Side-chain requirements for a nanobody against a GAF domain-containing protein

The surface that the binder covers on its target, a GAF domain-containing protein from Actinomycetes, is built from helical segments, short stretches of strand and the loops beside them. It combines a histidine- and glutamate-rich helix with nonpolar side chains and several loop glycines. The binder is a nanobody, numbered sequentially along its chain rather than by an antibody scheme. All structures and binding effects described here are computed, not measured in the laboratory.

Target sequence: MTPNGARVRSGQQGQSGQGGETALDAVDWASIHHTIEEEVGVVLFTVLRFTQGGEVMERIYSSHADEYPVGGTKQVATQVSPDWVAACRDSGEPFLGATPADLDRIFDDASTIKALGCGSILNVPIPGPDGAPLATVNMCAPEGTYTPTAQERAVQIIDTGVESAKQQGASA

Starting nanobody: EVQLVESGGGQVETGGSLRLSCQASGSTSNIGIMAWFRQRPGKEREFVATIIRKGNYTTYGSSVKGRFTISRDNAKSTVYLQMNSLKPEDTAVYYCYAVRRSSVSWGQGTQVTVSS

Predicted structure:
Amino acid sequence: MTPNGARVRSGQQGQSGQGGETALDAVDWASIHHTIEEEVGVVLFTVLRFTQGGEVMERIYSSHADEYPVGGTKQVATQVSPDWVAACRDSGEPFLGATPADLDRIFDDASTIKALGCGSILNVPIPGPDGAPLATVNMCAPEGTYTPTAQERAVQIIDTGVESAKQQGASA
Amino acid sequence: EVQLVESGGGQVETGGSLRLSCQASGSTSNIGIMAWFRQRPGKEREFVATIIRKGNYTTYGSSVKGRFTISRDNAKSTVYLQMNSLKPEDTAVYYCYAVRRSSVSWGQGTQVTVSS
């Protein structure tokens, strides 16, 4: 097995998921991540896109590649709580896990998140062309970081960055 | 890489005060979050206080709110924890914590002992 020393797995990613995948691929997630670090606060920053009709999420950006590598997946039906699904996948509303106990209830990987000193998580869905969420931006930080004002600012930063990519893609 | 060195721990009577300091060194520009955690005997490490660089807003664990104050001096790359009205339940190793570019650094800890 040559994991990736020679042959390129990256050549596979650009072929599927028209419109939605192209829009997400154009987003400068690192710039959004950096702005969130400066203006809101974050330890673990990931972006997961919905695939397989919304049954699977695939990580497309990660601040912590060892624990949360790009290409890792989550099964929506089993690895997040029903209220998370209702908000992030179904309604397109941001979702807050405000305490370590909330993390334990919502996420099957809560112990890894808490080991980073995180006690809260904010998930911001990204709407697709028809309004249905394509992805979530997921931000973990110490308990108390994501006040209502911080949540509003995070959404604004993400929306601005995603909109910028749409305008870049439209001119191409 | 950020290195963190705590100081100011020690023994104090119930009702007393202590001020902890944590000095960051190495690559200290743009440390976005600084915080204090503690580990009480027989317990898991727990959140005490956070200060976010943007806006300098602060958050406290419920057991210390009103008694502890976190602050920072950016010129010295230092975060402080003023601990007032100390209780025996505050006895713990206190750890400094910093996040720069999503990379977490922990200090080695300083012991605080509050005697009855």

Each mutant is made from, and compared with, the best design so far, called the incumbent. Mutations are always in the binder.

1. Threonine 59 to glutamine, in CDR2, is combined with tyrosine 97 to histidine, in CDR3. Thr59 rests against target Gly144 and hydrogen-bonds to its backbone; Tyr97 bonds to the backbone of target Leu116 and lies against Gly117 and Pro142. In comparison to the incumbent, this mutant shows a large loss of predicted affinity. No reliable binding arrangement emerges. Longer glutamine and shorter histidine may each misplace a backbone hydrogen bond, but their effects cannot be separated.

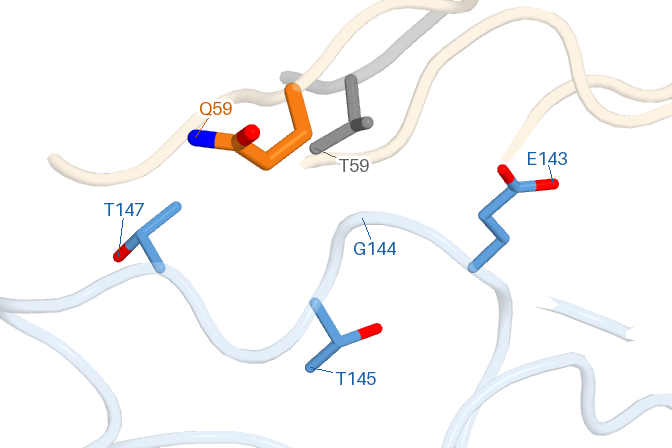
Threonine 59 to glutamine beside target Glu143, Gly144, Thr145 and Thr147, with the old side chain gray, the new one orange and target residues blue. These views use one predicted model apiece and draw its polar contacts as dashes; the description keeps to bonds found in a majority of the models.

2. Serine 102 to leucine alters a CDR3 residue that hydrogen-bonds to target His33 and Glu37 and to the Val43 backbone, while its own backbone bonds to Glu37 and His64. The consequence is that predicted binding worsens greatly. The model cannot place the mutant with confidence. Leucine has no hydroxyl and is probably too bulky for this polar site.

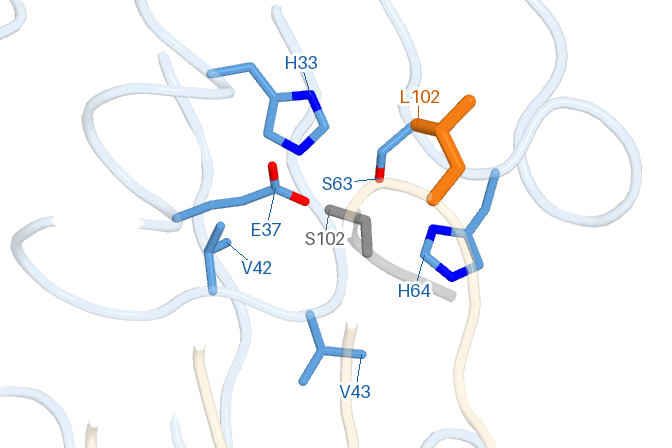
Serine 102 to leucine among target His33, Glu37, Val43 and His64.

3. Threonine 59 to lysine replaces the hydroxyl-bearing side chain that meets the backbone of target Gly144. Carrying it, the binder is expected to attach less firmly. Lysine still lies against Gly144, but the hydrogen bond is gone, suggesting that a short polar group suits this spot better than a long, flexible cation.

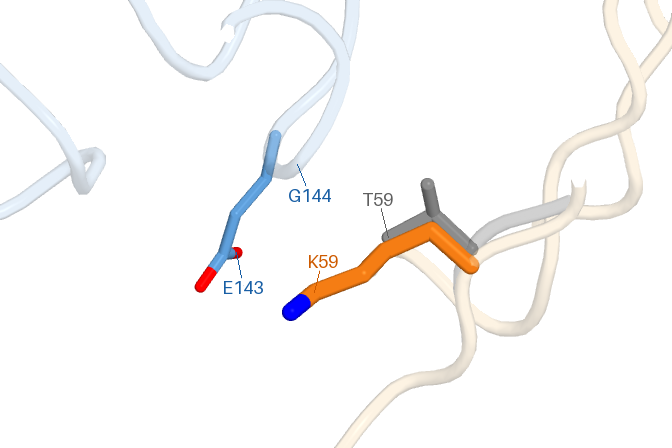
Threonine 59 to lysine beside target Glu143 and Gly144.

4. Serine 102 to aspartate puts a charge at the position bonded to target His33, Glu37, Val43 and His64. Against the target, this makes for a worse binder in the model. Aspartate only grazes target Ser63 and His64, and the hydrogen bonds disappear. Its carboxylate is plausibly repelled by Glu37 and cannot donate a bond as serine does.

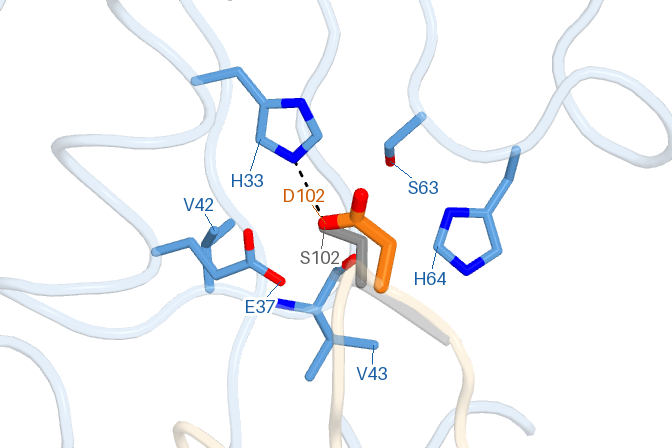
Serine 102 to aspartate with target His33, Glu37, Ser63 and His64.

5. Tyrosine 97 to valine accompanies valine 99 to glutamate, both in CDR3. The tyrosine spans target Leu116, Gly117 and Pro142, and the original valine sits against target Val43. In this mutant, the computed interaction is greatly weakened. No dependable complex is obtained. Removing the ring and setting a charge against a nonpolar side chain could both contribute.

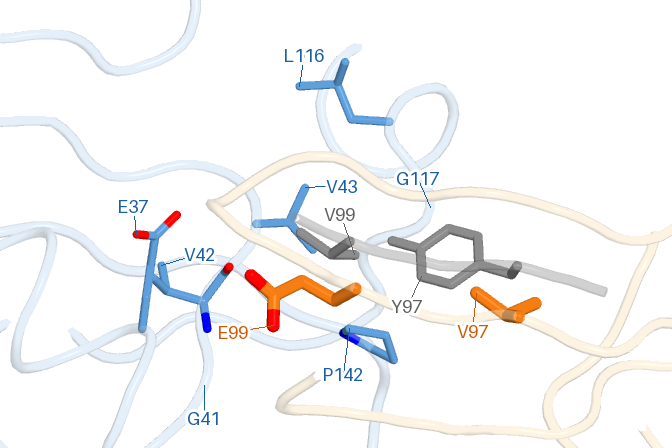
Valine 99 to glutamate and tyrosine 97 to valine near target Val43, Leu116, Gly117 and Pro142.

6. Tyrosine 57 to arginine, tyrosine 97 to tryptophan and serine 102 to alanine come together. Tyr57, in CDR2, only brushes target Val40, whereas Tyr97 bonds to target Leu116 and Ser102 to the site around Glu37. Relative to the incumbent, the mutant shows a loss of predicted affinity. Arg57 gains a bond to the Val40 backbone, and Trp97 keeps the Leu116 bond while lying against target Val43 and Pro142. Ala102 retains only its backbone bonds to target Glu37 and His64. The missing hydroxyl is a likely cost, though no mutation is isolated.

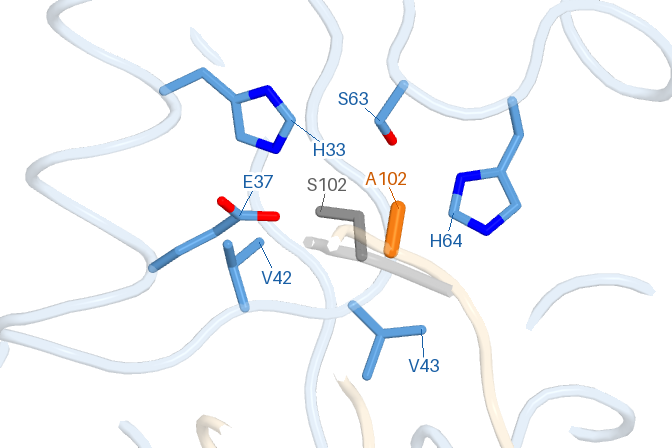
Serine 102 to alanine among target His33, Glu37, Val43 and His64.

7. Arginine 53 to proline joins tyrosine 97 to arginine and serine 102 to threonine. Arg53, in CDR2, makes slight contact with target Glu38; the other two hold their bonds at target Leu116 and around Glu37. Here predicted binding worsens sharply. The binder's placement becomes uncertain. Threonine keeps a hydroxyl but adds a methyl group, arginine lacks the ring, and proline restricts the backbone, so any of them might be responsible.

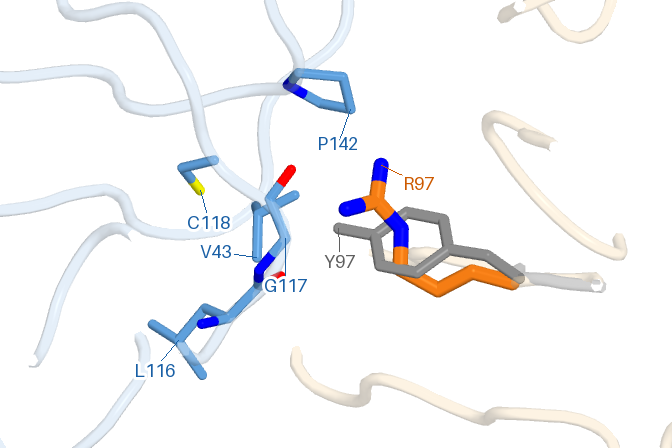
Tyrosine 97 to arginine, overlaid on the earlier design's pose, near target Leu116, Gly117 and Pro142.

8. Serine 102 to methionine places an unbranched, flexible side chain where the serine bonds to target His33, Glu37 and Val43. Carrying it, the binder is predicted to attach far less firmly. No well-defined complex results. Flexibility apparently does not compensate for added bulk and lost hydrogen bonding.

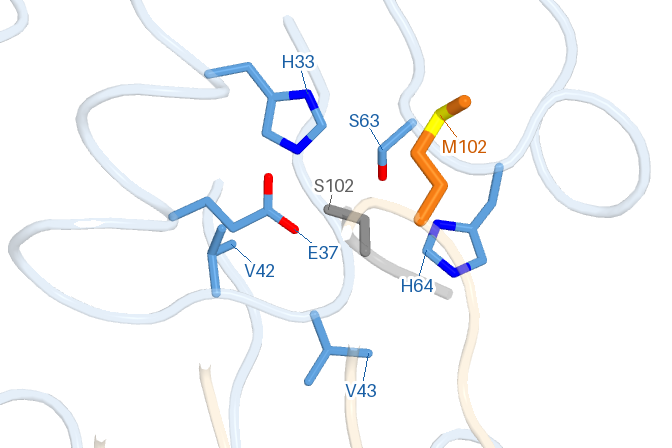
Serine 102 to methionine among target His33, Glu37, Val43 and His64.

9. Threonine 50 to arginine is paired with tyrosine 97 to isoleucine. Thr50, in CDR2, lightly contacts target Pro142, which also meets the Tyr97 ring. The pair makes for a much worse binder by prediction. The model finds no trustworthy arrangement. Arginine may crowd Pro142, and isoleucine cannot reproduce the side-chain bond to target Leu116; their shares are unknown.

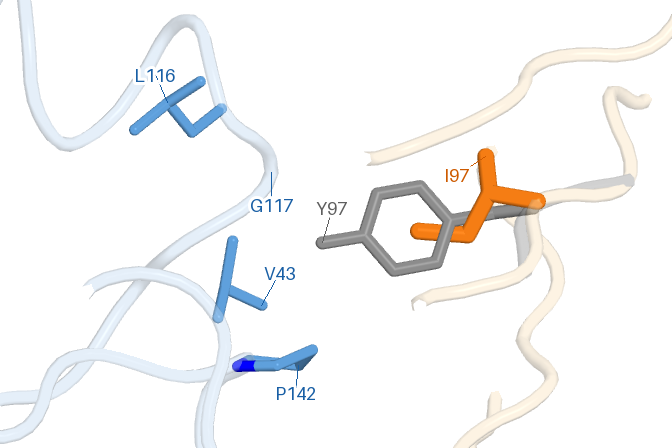
Tyrosine 97 to isoleucine, overlaid on the earlier design's pose, with target Val43, Leu116, Gly117 and Pro142.

10. Threonine 59 to arginine and tyrosine 97 to valine change the residues bonded to the backbones of target Gly144 and Leu116, respectively. In this mutant, the modelled interaction is severely weakened. Again the complex is poorly defined. Arginine may share the drawback of lysine at position 59, with the loss of the tyrosine perhaps compounding it.

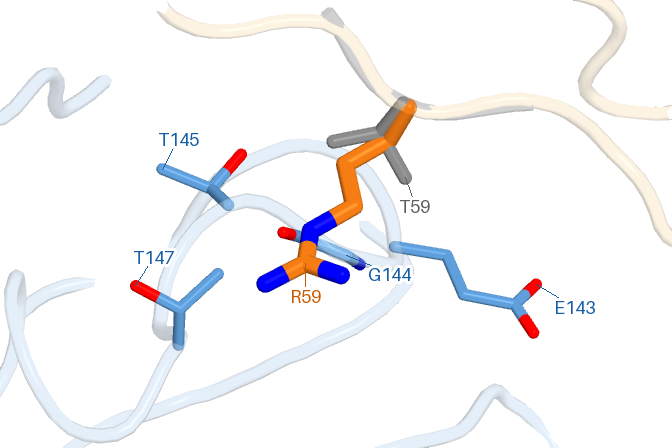
Threonine 59 to arginine, overlaid on the earlier design's pose, beside target Glu143, Gly144 and Thr145.

11. Lysine 54 to alanine and tyrosine 57 to leucine, in CDR2, accompany valine 104 to proline, in CDR3. Lys54 lies against target Glu39, Tyr57 skims Val40, and Val104 skims target Val43 and Leu116. Compared with the incumbent, this mutant shows a gain in predicted affinity, and all three mutations are carried forward. Ala54 maintains the Glu39 contact, Leu57 lightly meets target Thr147, and Pro104 settles against Val43. Proline may improve nonpolar packing and stiffen CDR3, but the credit cannot be assigned to it alone.

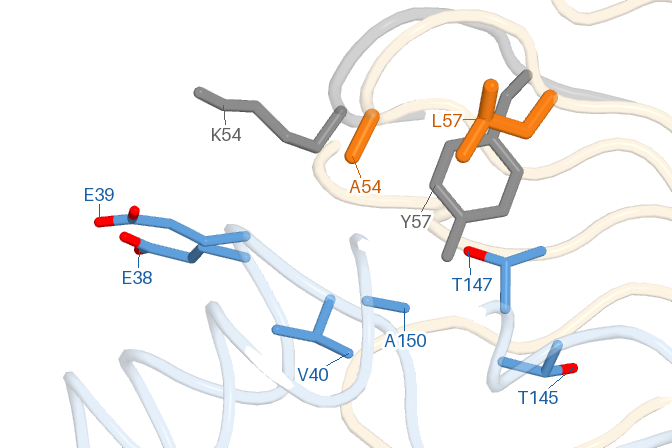
Lysine 54 to alanine and tyrosine 57 to leucine near target Glu39, Val40, Thr145 and Thr147.

12. Arginine 53 to lysine conserves the charge of a residue that has no persistent target contact in the new incumbent. Predicted binding improves, and the mutant becomes the incumbent. Lysine makes no lasting contact either, so the contacts do not explain the gain.

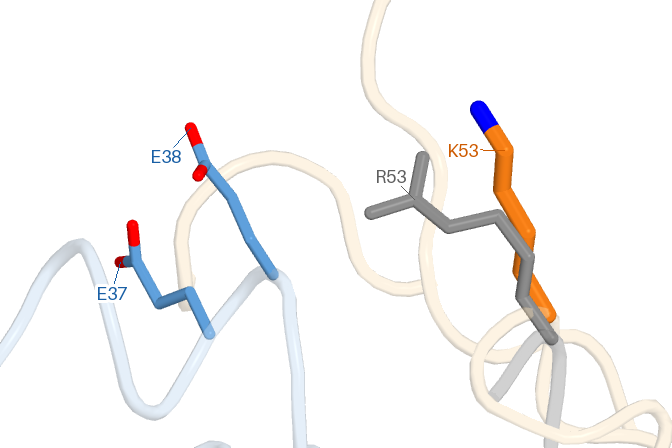
Arginine 53 to lysine near target Glu37 and Glu38.

13. Tyrosine 97 to isoleucine is combined with serine 102 to leucine. Tyr97 still bonds to target Leu116, and Ser102 now rests against target Val43 as well as keeping its hydrogen bonds. Carrying both mutations, the binder is expected to attach much less firmly. It cannot be positioned reliably. Both side chains lose their hydroxyls, and the result agrees with that of leucine 102 alone.

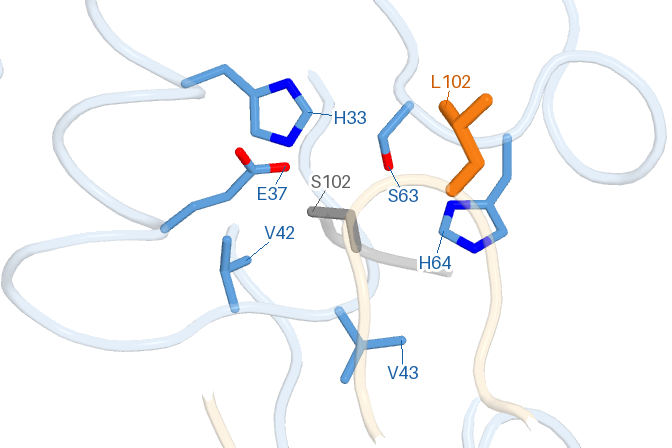
Serine 102 to leucine, overlaid on the earlier design's pose, among target His33, Glu37, Val43 and His64.

14. Isoleucine 33 to valine, in CDR1, joins tyrosine 97 to aspartate and serine 102 to asparagine. Ile33 lies against target Gly41 and Pro142, while Tyr97 and Ser102 retain their bonds at target Leu116 and around Glu37. Together these make for a far worse binder in the model. No credible complex appears. Possible causes are reduced packing around Pro142, a charge in place of the ring, and an amide too large for the serine's site.

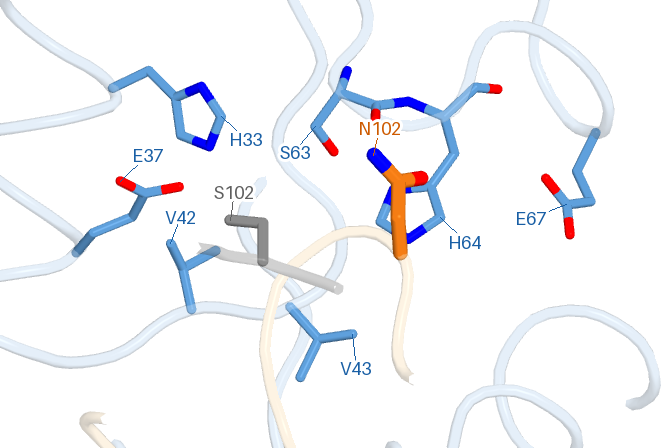
Serine 102 to asparagine, overlaid on the earlier design's pose, with target His33, Glu37, Val43 and His64.

15. Glycine 55 to asparagine and leucine 57 to valine both lie in CDR2. Gly55 has no regular contact with the target, and Leu57 in the incumbent rests against target Thr145 and Thr147. In this mutant, the predicted interaction is strengthened, and both mutations are kept. Asn55 remains clear of the target and Val57 only grazes Thr147. The contacts do not account for the gain, although an effect on loop shape is conceivable.

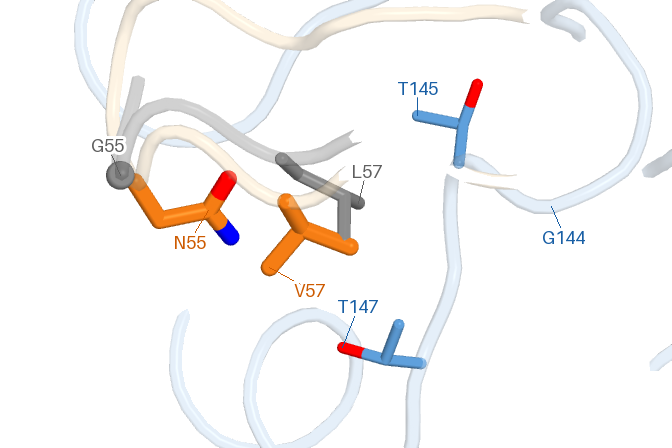
Leucine 57 to valine and glycine 55 to asparagine near target Gly144, Thr145 and Thr147.

This last mutant is the best design overall, predicted to bind far better than the starting nanobody and with a confidently modelled interface. It carries Lys53, Ala54, Asn55, Val57 and Pro104.

Final nanobody: EVQLVESGGGQVETGGSLRLSCQASGSTSNIGIMAWFRQRPGKEREFVATIIKANNVTTYGSSVKGRFTISRDNAKSTVYLQMNSLKPEDTAVYYCYAVRRSSPSWGQGTQVTVSS

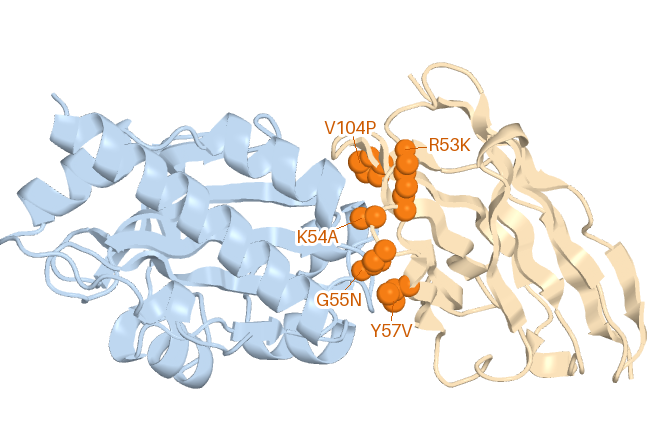
The final complex, with the target pale blue, the binder pale orange and side chains that differ from the start as orange spheres.

The predictions favor a binder that keeps its precisely placed hydrogen bonds. Position 102 is best served by serine, small and uncharged, bonding to target His33, Glu37, Val43 and His64. Position 59 favors threonine against the backbone of target Gly144. Position 97 appears to need an aromatic side chain that reaches the target Leu116 backbone and covers Gly117 and Pro142; every mutant lacking the tyrosine fares worse, although it is never changed alone.

Around these bonds, the modelled interface relies largely on nonpolar packing. Binder Ile33 covers target Gly41, Val42 and Pro142, and binder Val99 and Pro104 meet target Val43. Framework Phe37 and Trp106 lie on target Gly117, while binder Phe47, Thr50 and Ile52 meet target Glu143, Pro142 and Thr145, respectively. The predicted gains come from mutants altered at the periphery, at positions 53 to 55, 57 and 104. The predictions disfavor bulk or negative charge at 102, long side chains at 59 and, less certainly, loss of the tyrosine at 97 or a charge at 99.